User: A lone histidine sits among the charged and aliphatic side chains of this site, on a PD-(D/E)XK nuclease domain-containing protein from Methanomethylophilus alvi.

The target sequence is: MSKRYENHLHGKYRVGLEFENGKGFMDIIMEPKVPLLPNIVIELKRLKSEESVDRLIPEAKIALEQIHDRDYIFGMKGRIFLYGIAFKGMEAKVLSETLSR

The starting nanobody is: QVQLQESGGGLVQAGGSLRLSCAASGRTFRLNSMGWFRQAPGKEREFVTAINWNDGITNYADSVKGRFTISRDNAKNTAYLQMNSLKPEDTAVYYCAGGPVVNDDSAEVYDYWGQGTQVTVSS

Predicted structure:
Amino acid sequence: MSKRYENHLHGKYRVGLEFENGKGFMDIIMEPKVPLLPNIVIELKRLKSEESVDRLIPEAKIALEQIHDRDYIFGMKGRIFLYGIAFKGMEAKVLSETLSR
Amino acid sequence: QVQLQESGGGLVQAGGSLRLSCAASGRTFRLNSMGWFRQAPGKEREFVTAINWNDGITNYADSVKGRFTISRDNAKNTAYLQMNSLKPEDTAVYYCAGGPVVNDDSAEVYDYWGQGTQVTVSS
């Protein structure tokens, strides 16, 4: 299993990407460079063509829980907006939580 | 992770009022939305109301608008459902639910559920 990621510095945020080829998952990690802005963590799941759109909510829940399993959120300070997103074509389900540390 | 416990159900005459409570315990920081669903005999569970725990925005099913009010007491980690002008059609088991924020009235979104409390409205 191979992972590929790249870090980008954009305006008020340092943006990191982590994805896994062939699995349809991608993490987007946005850490603020300016005080008081929230951290933003997004876990995306693209459903395969053979998967039903009825799987959108269950997969978005899985994505959101995977964020909670990541070591890096334990080191974040301040507010963290978590987004678990599943999509297939033009359809998407977005679940969110807010943590404060 | 989160435990939800309903209370306040019972028998009430049509036109009466009842207040349900839902006490949350455990890892309550995971509760970003709380809501109420109900299920009458032989019917599917239906959305009643929900409150966004972060901004306090509420949403109501059309059948209960103007009669039911959801609220939250942050100090007690408790949500309330004030039910006024009750009708026999409101007879159901009422379930408290909690989970992430989404703009969707589907029960599938909610991760945590109470065991339900019976509300019976006699005519």

How do they meet?

Model: All structures and outcomes here are computed predictions, with no experimental measurements behind them. Numbering runs sequentially along each chain, without an antibody scheme.

That histidine, target H68, lies in a helix. R30 in the binder's CDR1 rests against it, hydrogen-bonds to it and forms salt bridges with target E65 and E97. Nearby, binder N32 meets target E97 and T98, and binder F29 touches target L99.

The binder's CDR3 follows a target strand, with V101 bonded backbone to backbone with target S96. Binder P100, V102, E108 and V109 cover a nonpolar patch made of target I57, L64 and L95, while binder D104 and D111 pair with target K93 and K61, respectively. This design is the baseline until a variant outranks it.

User: What does R30->N + D111->H do to the binder?

Model: The variant ranks far lower. Both original residues form salt bridges, R30 with the target glutamates and D111 with target K61, and their replacements are largely neutral. Lost charge pairing is a plausible cause, though no reliable pose emerges to confirm it.

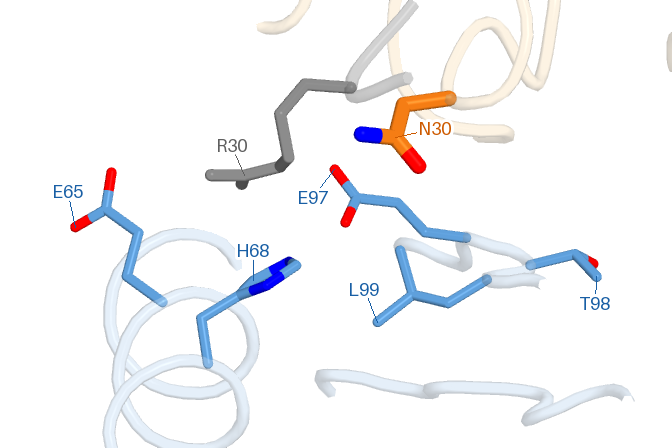
R30->N near target E65, H68 and E97, with the old side chain gray, the new one orange and target residues blue. In every panel, a dashed line is a polar contact in that particular model; the text goes by what most predictions agree on, which may be fewer bonds.

User: What about V101->Y + V102->P + V109->L?

Model: It is expected to be a weaker binder. Y101 lies against target K61, L64 and L95 but loses the backbone bond to target S96. P102 only grazes that serine, and L109 moves from target I57 to L95. The whole binder shifts, shedding contacts made by its F29, N32 and P100, so the new packing apparently fails to replace the original alignment.

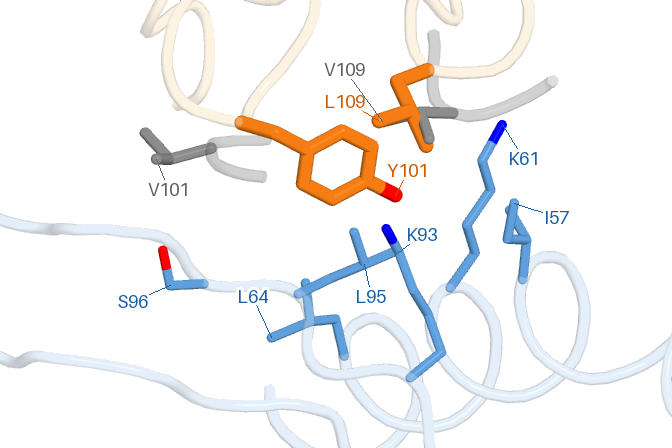
V101->Y + V109->L among target I57, K61, L64, L95 and S96.

User: And N54->G + V101->L + V102->P?

Model: By the model, this is much less likely to bind. Binder N54 only brushes target T98, whereas the valines hold target S96 and L95. The variant cannot be placed with confidence. Proline restricts the backbone and lacks an amide hydrogen, which may suit a strand-hugging segment poorly.

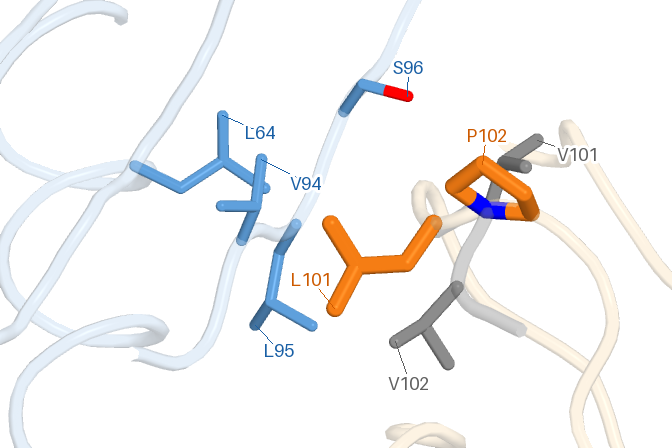
V101->L + V102->P, overlaid on the baseline pose beside target V94, L95 and S96.

User: How does V102->L + D104->V + Y110->R fare?

Model: It ranks far below the baseline. Valine cannot keep D104's salt bridge to target K93, leucine adds bulk where V102 meets target L95, and arginine brings positive charge to a position skimming target K61. Any of these could hurt, and the new contacts are uncertain.

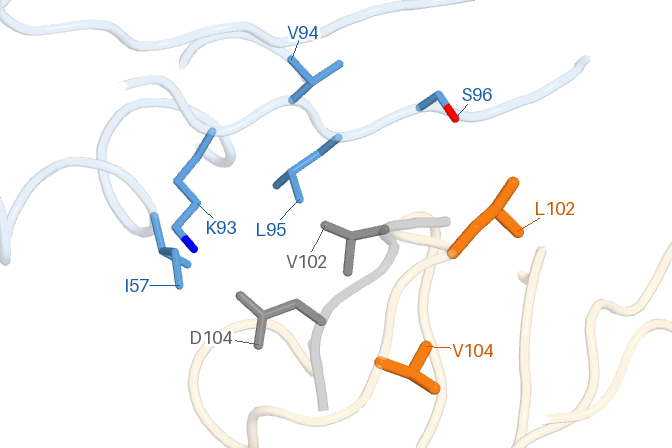
V102->L + D104->V, overlaid on the baseline pose near target K93 and L95.

User: What happens with P100->F + V102->I?

Model: Much weaker binding is predicted. In the baseline, P100 nestles against target L64 and L95, with V102 also on the latter. The replacements remain hydrophobic, yet no dependable arrangement results. Perhaps there is little spare room, or the loop needs proline's rigidity.

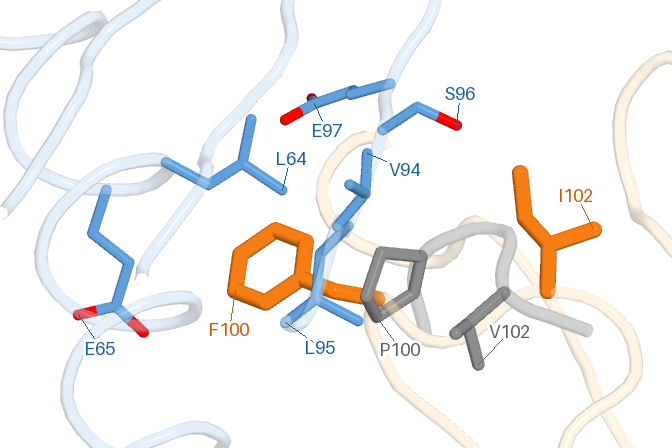
P100->F + V102->I beside target L64, L95 and S96.

User: And R30->Q + V101->I + D111->G?

Model: This one ranks much lower. Glutamine and glycine cannot form the salt bridges to target E65, E97 and K61. Isoleucine could in principle keep the backbone bond to target S96, so the charges are the likelier explanation, but there is no trustworthy pose to check.

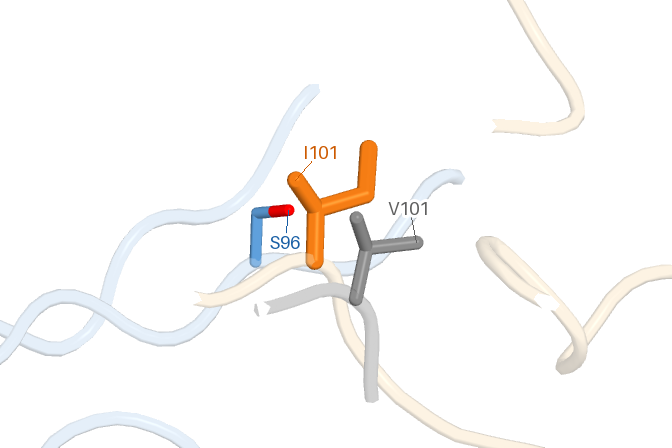
V101->I beside target S96.

User: What does R30->G + P100->L give?

Model: A variant far less likely to bind, by the model. Glycine removes the side chain that reaches target E65, H68 and E97, while leucine replaces the compact ring against target L64 and L95. The binder's placement becomes uncertain, and the effects cannot be separated.

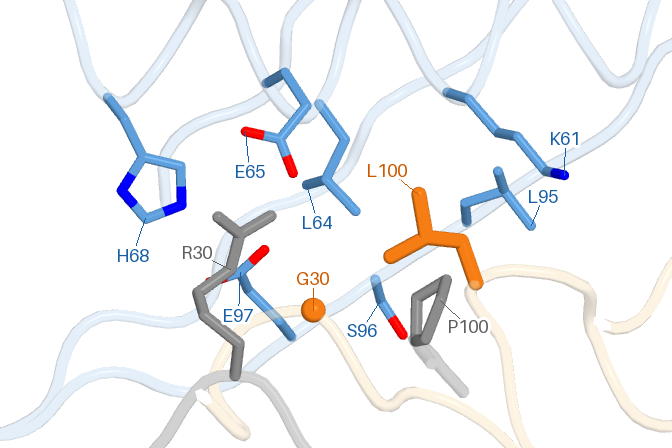
R30->G + P100->L near target L64, E65, H68, L95 and E97.

User: How about F29->G + G99->S + D104->E?

Model: It ranks about level, so the baseline stays. G29 gives up the contact with target L99, and binder position 99 has no steady partner before or after. E104 keeps the salt bridge to target K93 and also reaches target L95, suggesting that either acid serves. Elsewhere, gains at binder V101 and V102 may offset packing lost by binder N32 and P100.

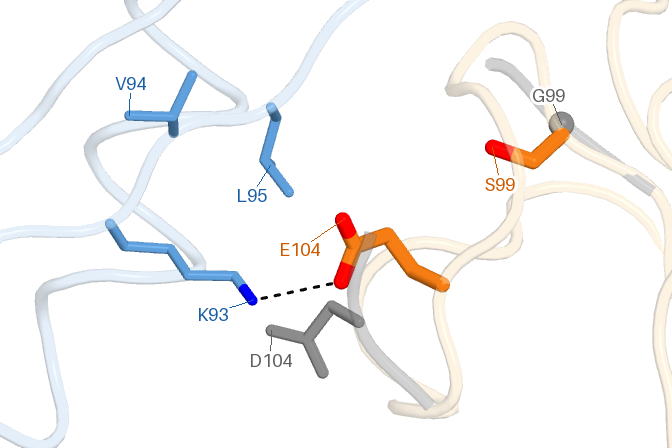
G99->S + D104->E near target K93, V94 and L95, with the old binder overlaid on the new pose.

User: And R30->S + N54->S?

Model: The ranking falls sharply. Serine is too short and uncharged to reproduce R30's links to the target's glutamates and histidine, and no convincing pose is found. Since binder N54 scarcely meets target T98, the arginine is the stronger suspect.

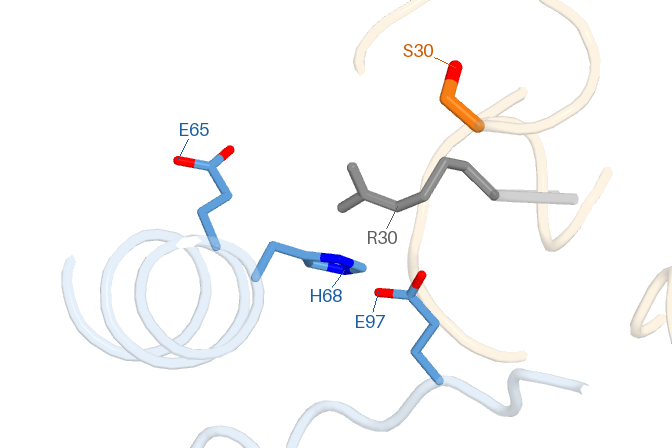
R30->S facing target E65, H68 and E97.

User: What comes of N32->L + D111->S?

Model: It is expected to be a far weaker binder. N32 hydrogen-bonds to the backbone of target T98, which a leucine side chain cannot do, and serine removes the charge opposite target K61. The pose is unresolved even with R30 present, so that arginine alone seems insufficient.

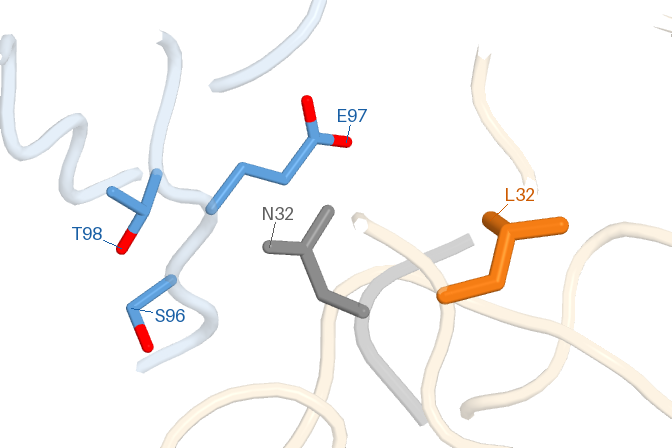
N32->L, overlaid on the baseline pose by target S96, E97 and T98.

User: What about F29->S + R30->F + N32->S?

Model: It ranks far lower. The binder's CDR1 contacts with target E65, H68 and E97 through L99 all change together, leaving no clear docking arrangement. Phenylalanine might stack on a histidine, but it offers no charge to the glutamates.

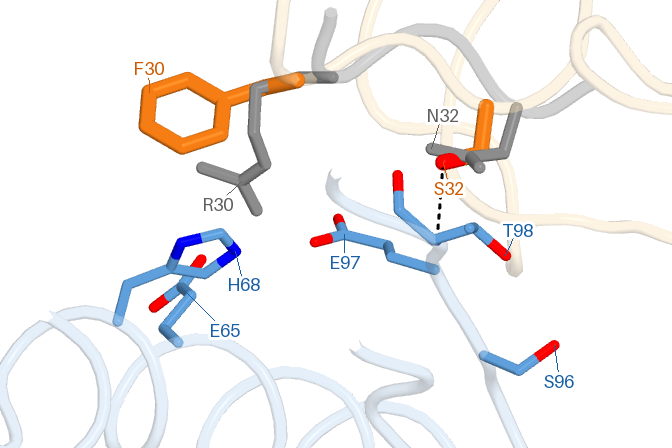
R30->F + N32->S near target E65, H68, E97 and T98.

User: And W53->L + S106->D?

Model: This variant ranks higher and becomes the baseline. Binder position 53 has no steady target contact as either residue. S106 has none either, but D106 rests against target I57. That added contact may help, although an indirect effect of replacing the bulky CDR2 tryptophan is also possible.

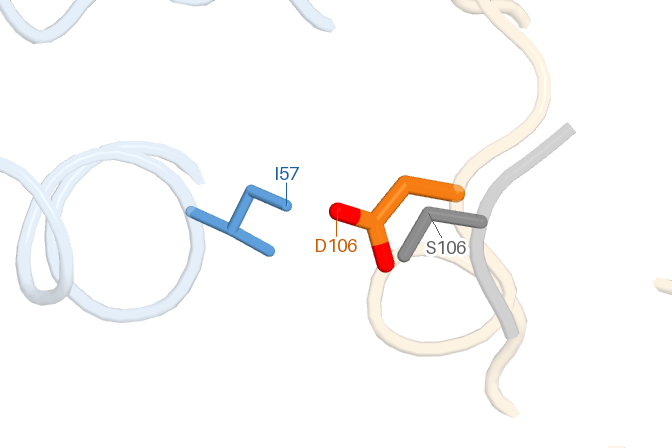
S106->D beside target I57.

User: How does D105->V + D106->E + V109->A compare?

Model: It is expected to be a stronger binder, and these substitutions are carried into a new baseline. The longer E106 trades contact with target I57 for a salt bridge to target K93. A109 still touches target I57, but drops the contacts that V109 makes with target L95 and K61 in the preceding baseline. Position 105 stays without a steady partner.

Meanwhile, binder N103 settles against target V94 and hydrogen-bonds to its backbone, extending the pairing along the strand. This and the new salt bridge plausibly explain the gain, but no single substitution can take credit.

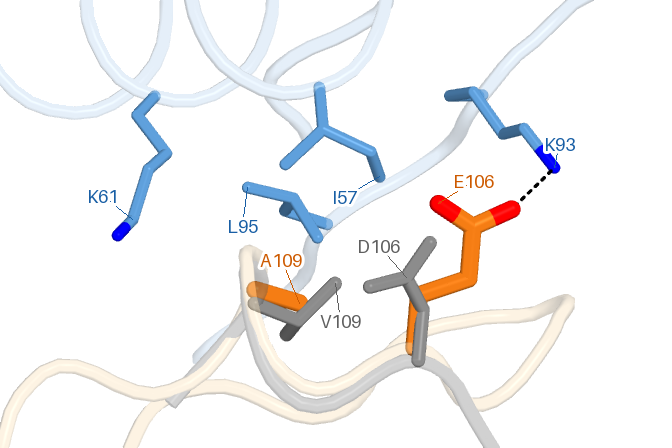
D106->E + V109->A among target I57, K61, K93 and L95.

User: What does V101->K + E108->M do?

Model: It makes binding far less likely, by the model. K101 keeps the backbone bond to target S96, and M108 keeps its links to target P58 and K61. Target I57 loses contact with binder positions 108 and 109 but gains binder E106. These modest changes hardly explain the drop. Adding a lysine and removing an acid near the target's lysines may be unfavorable.

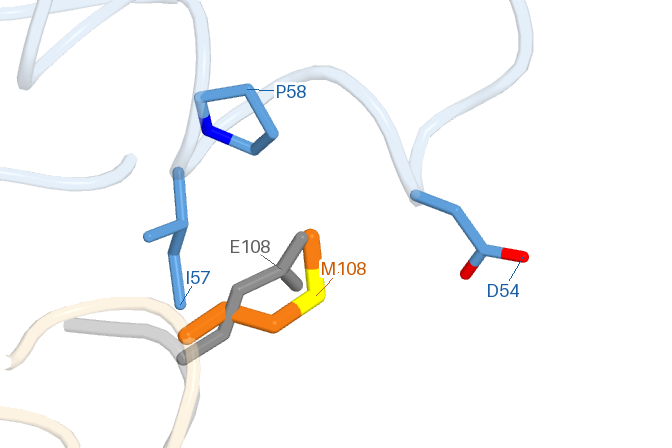
E108->M near target D54, I57 and P58.

User: And R30->Q + N32->V?

Model: That ranks much lower. Glutamine lacks R30's charge for target E65 and E97, while valine lacks N32's polar group for the backbone of target T98. The new geometry is uncertain, but CDR1 probably loses much of its grip.

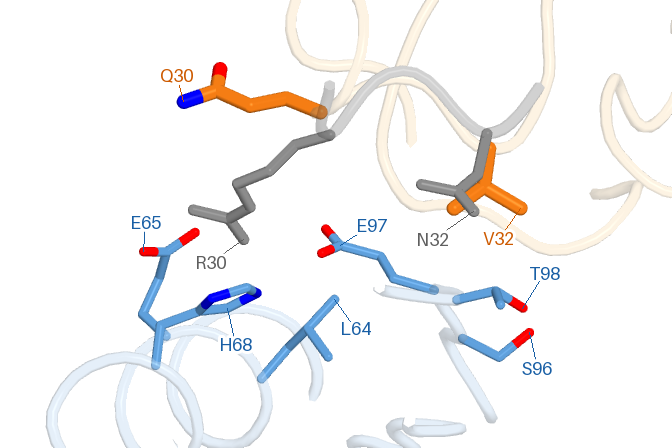
R30->Q + N32->V, overlaid on the baseline pose near target E65, H68, E97 and T98.

User: What about R30->N + E108->Y?

Model: A much weaker binder is expected. Asparagine cannot supply R30's salt bridges, and tyrosine puts a large neutral ring where E108 lies against target I57 and P58. Without a credible pose, the tyrosine's share of the loss is unknown.

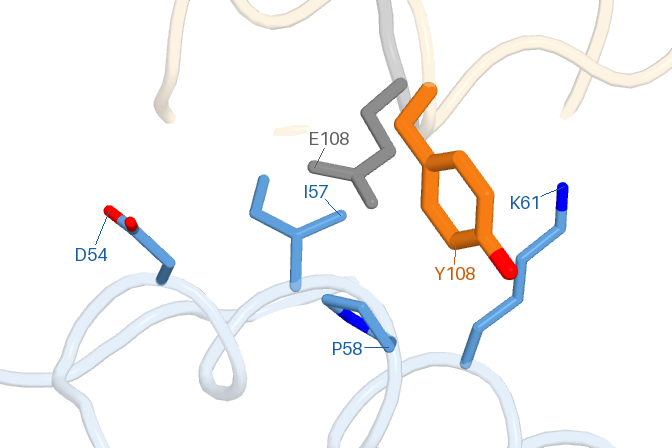
E108->Y near target D54, I57, P58 and K61.

User: How does R30->V + N32->S turn out?

Model: It ranks far below the baseline. V30 makes no lasting target contact, so the network with target E65, H68 and E97 disappears. S32 retains the hydrogen bond to target T98 but no longer leans on target E97. That bond apparently cannot compensate for what the longer side chains provide.

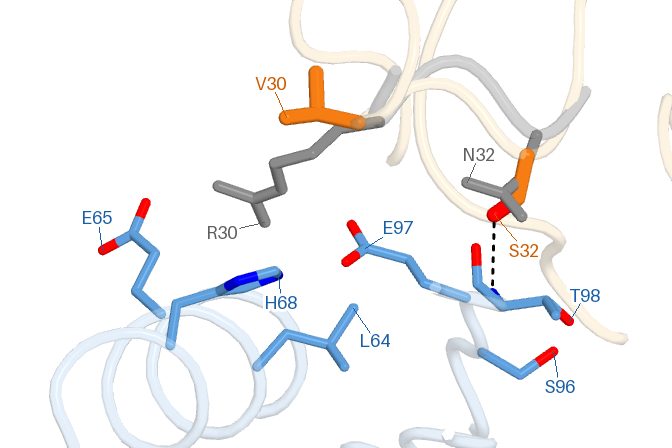
R30->V + N32->S facing target E65, H68, E97 and T98.

User: And N32->A + N103->V + Y110->F?

Model: The model finds it less likely to bind. A32 still touches target E97 but loses the bond to target T98. V103 loses the hydrogen bonds to target V94 and merely grazes it, while F110, like the tyrosine, just skims target K61. Binder D104's salt bridge also goes, along with some packing by binder R30 and A109. The asparagines' bonds to the target backbone seem worth keeping.

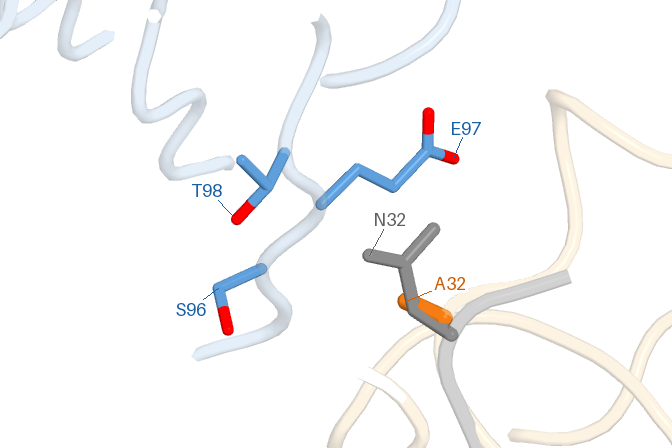
N32->A beside target S96, E97 and T98.

User: What happens with F29->D + A109->V?

Model: The ranking is essentially unchanged, and the baseline is kept. Binder position 29 hardly reaches target L99 as either residue. V109 adds target L95 to its contacts and binder E106 gains target I57, but binder N103 loses its packing and binder D104 its salt bridge. The gains and losses may cancel.

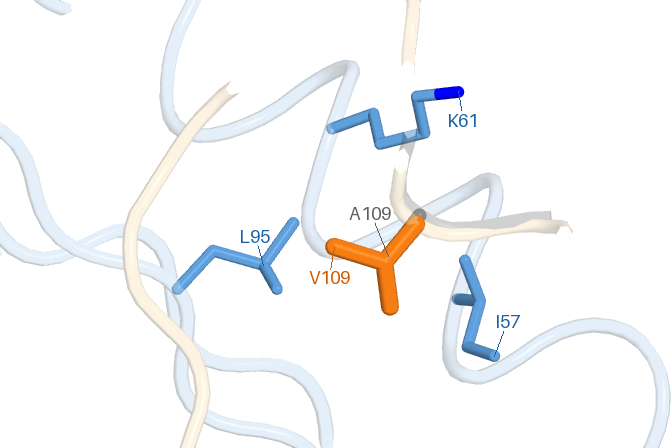
A109->V among target I57, K61 and L95.

User: Which design comes out best overall?

Model: The one carrying W53->L + D105->V + S106->E + V109->A relative to the start. It ranks far higher than the starting nanobody, and its predicted interface is moderately confident.

Its sequence is: QVQLQESGGGLVQAGGSLRLSCAASGRTFRLNSMGWFRQAPGKEREFVTAINLNDGITNYADSVKGRFTISRDNAKNTAYLQMNSLKPEDTAVYYCAGGPVVNDVEAEAYDYWGQGTQVTVSS

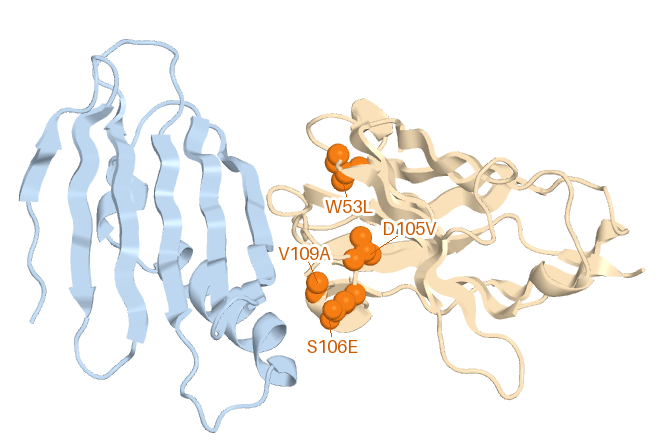
The whole final complex, with the target pale blue, the binder pale orange and side chains that differ from the start as orange spheres.

User: What does this target want from a binder?

Model: The predictions favor matched charges around a backbone-paired strand. In CDR1, that means arginine at binder position 30, reaching target E65, H68 and E97, and asparagine at binder position 32 for the backbone of target T98. Every variant lacking R30 ranks far lower, although each carries other substitutions too.

In CDR3, they favor compact P100 and V102 against the target's leucines, with V101 and N103 bonding to the backbone of target S96 and V94. Acids suit binder positions 104 and 106, facing target K93, and binder position 111, facing target K61. Binder E108 and a small nonpolar residue at 109, alanine or valine, cover target I57. Binder position 29 appears tolerant.

The predictions disfavor combinations that remove the charge pairs, put bulkier residues at binder positions 100 to 102, place proline at 102 or add positive charge to CDR3.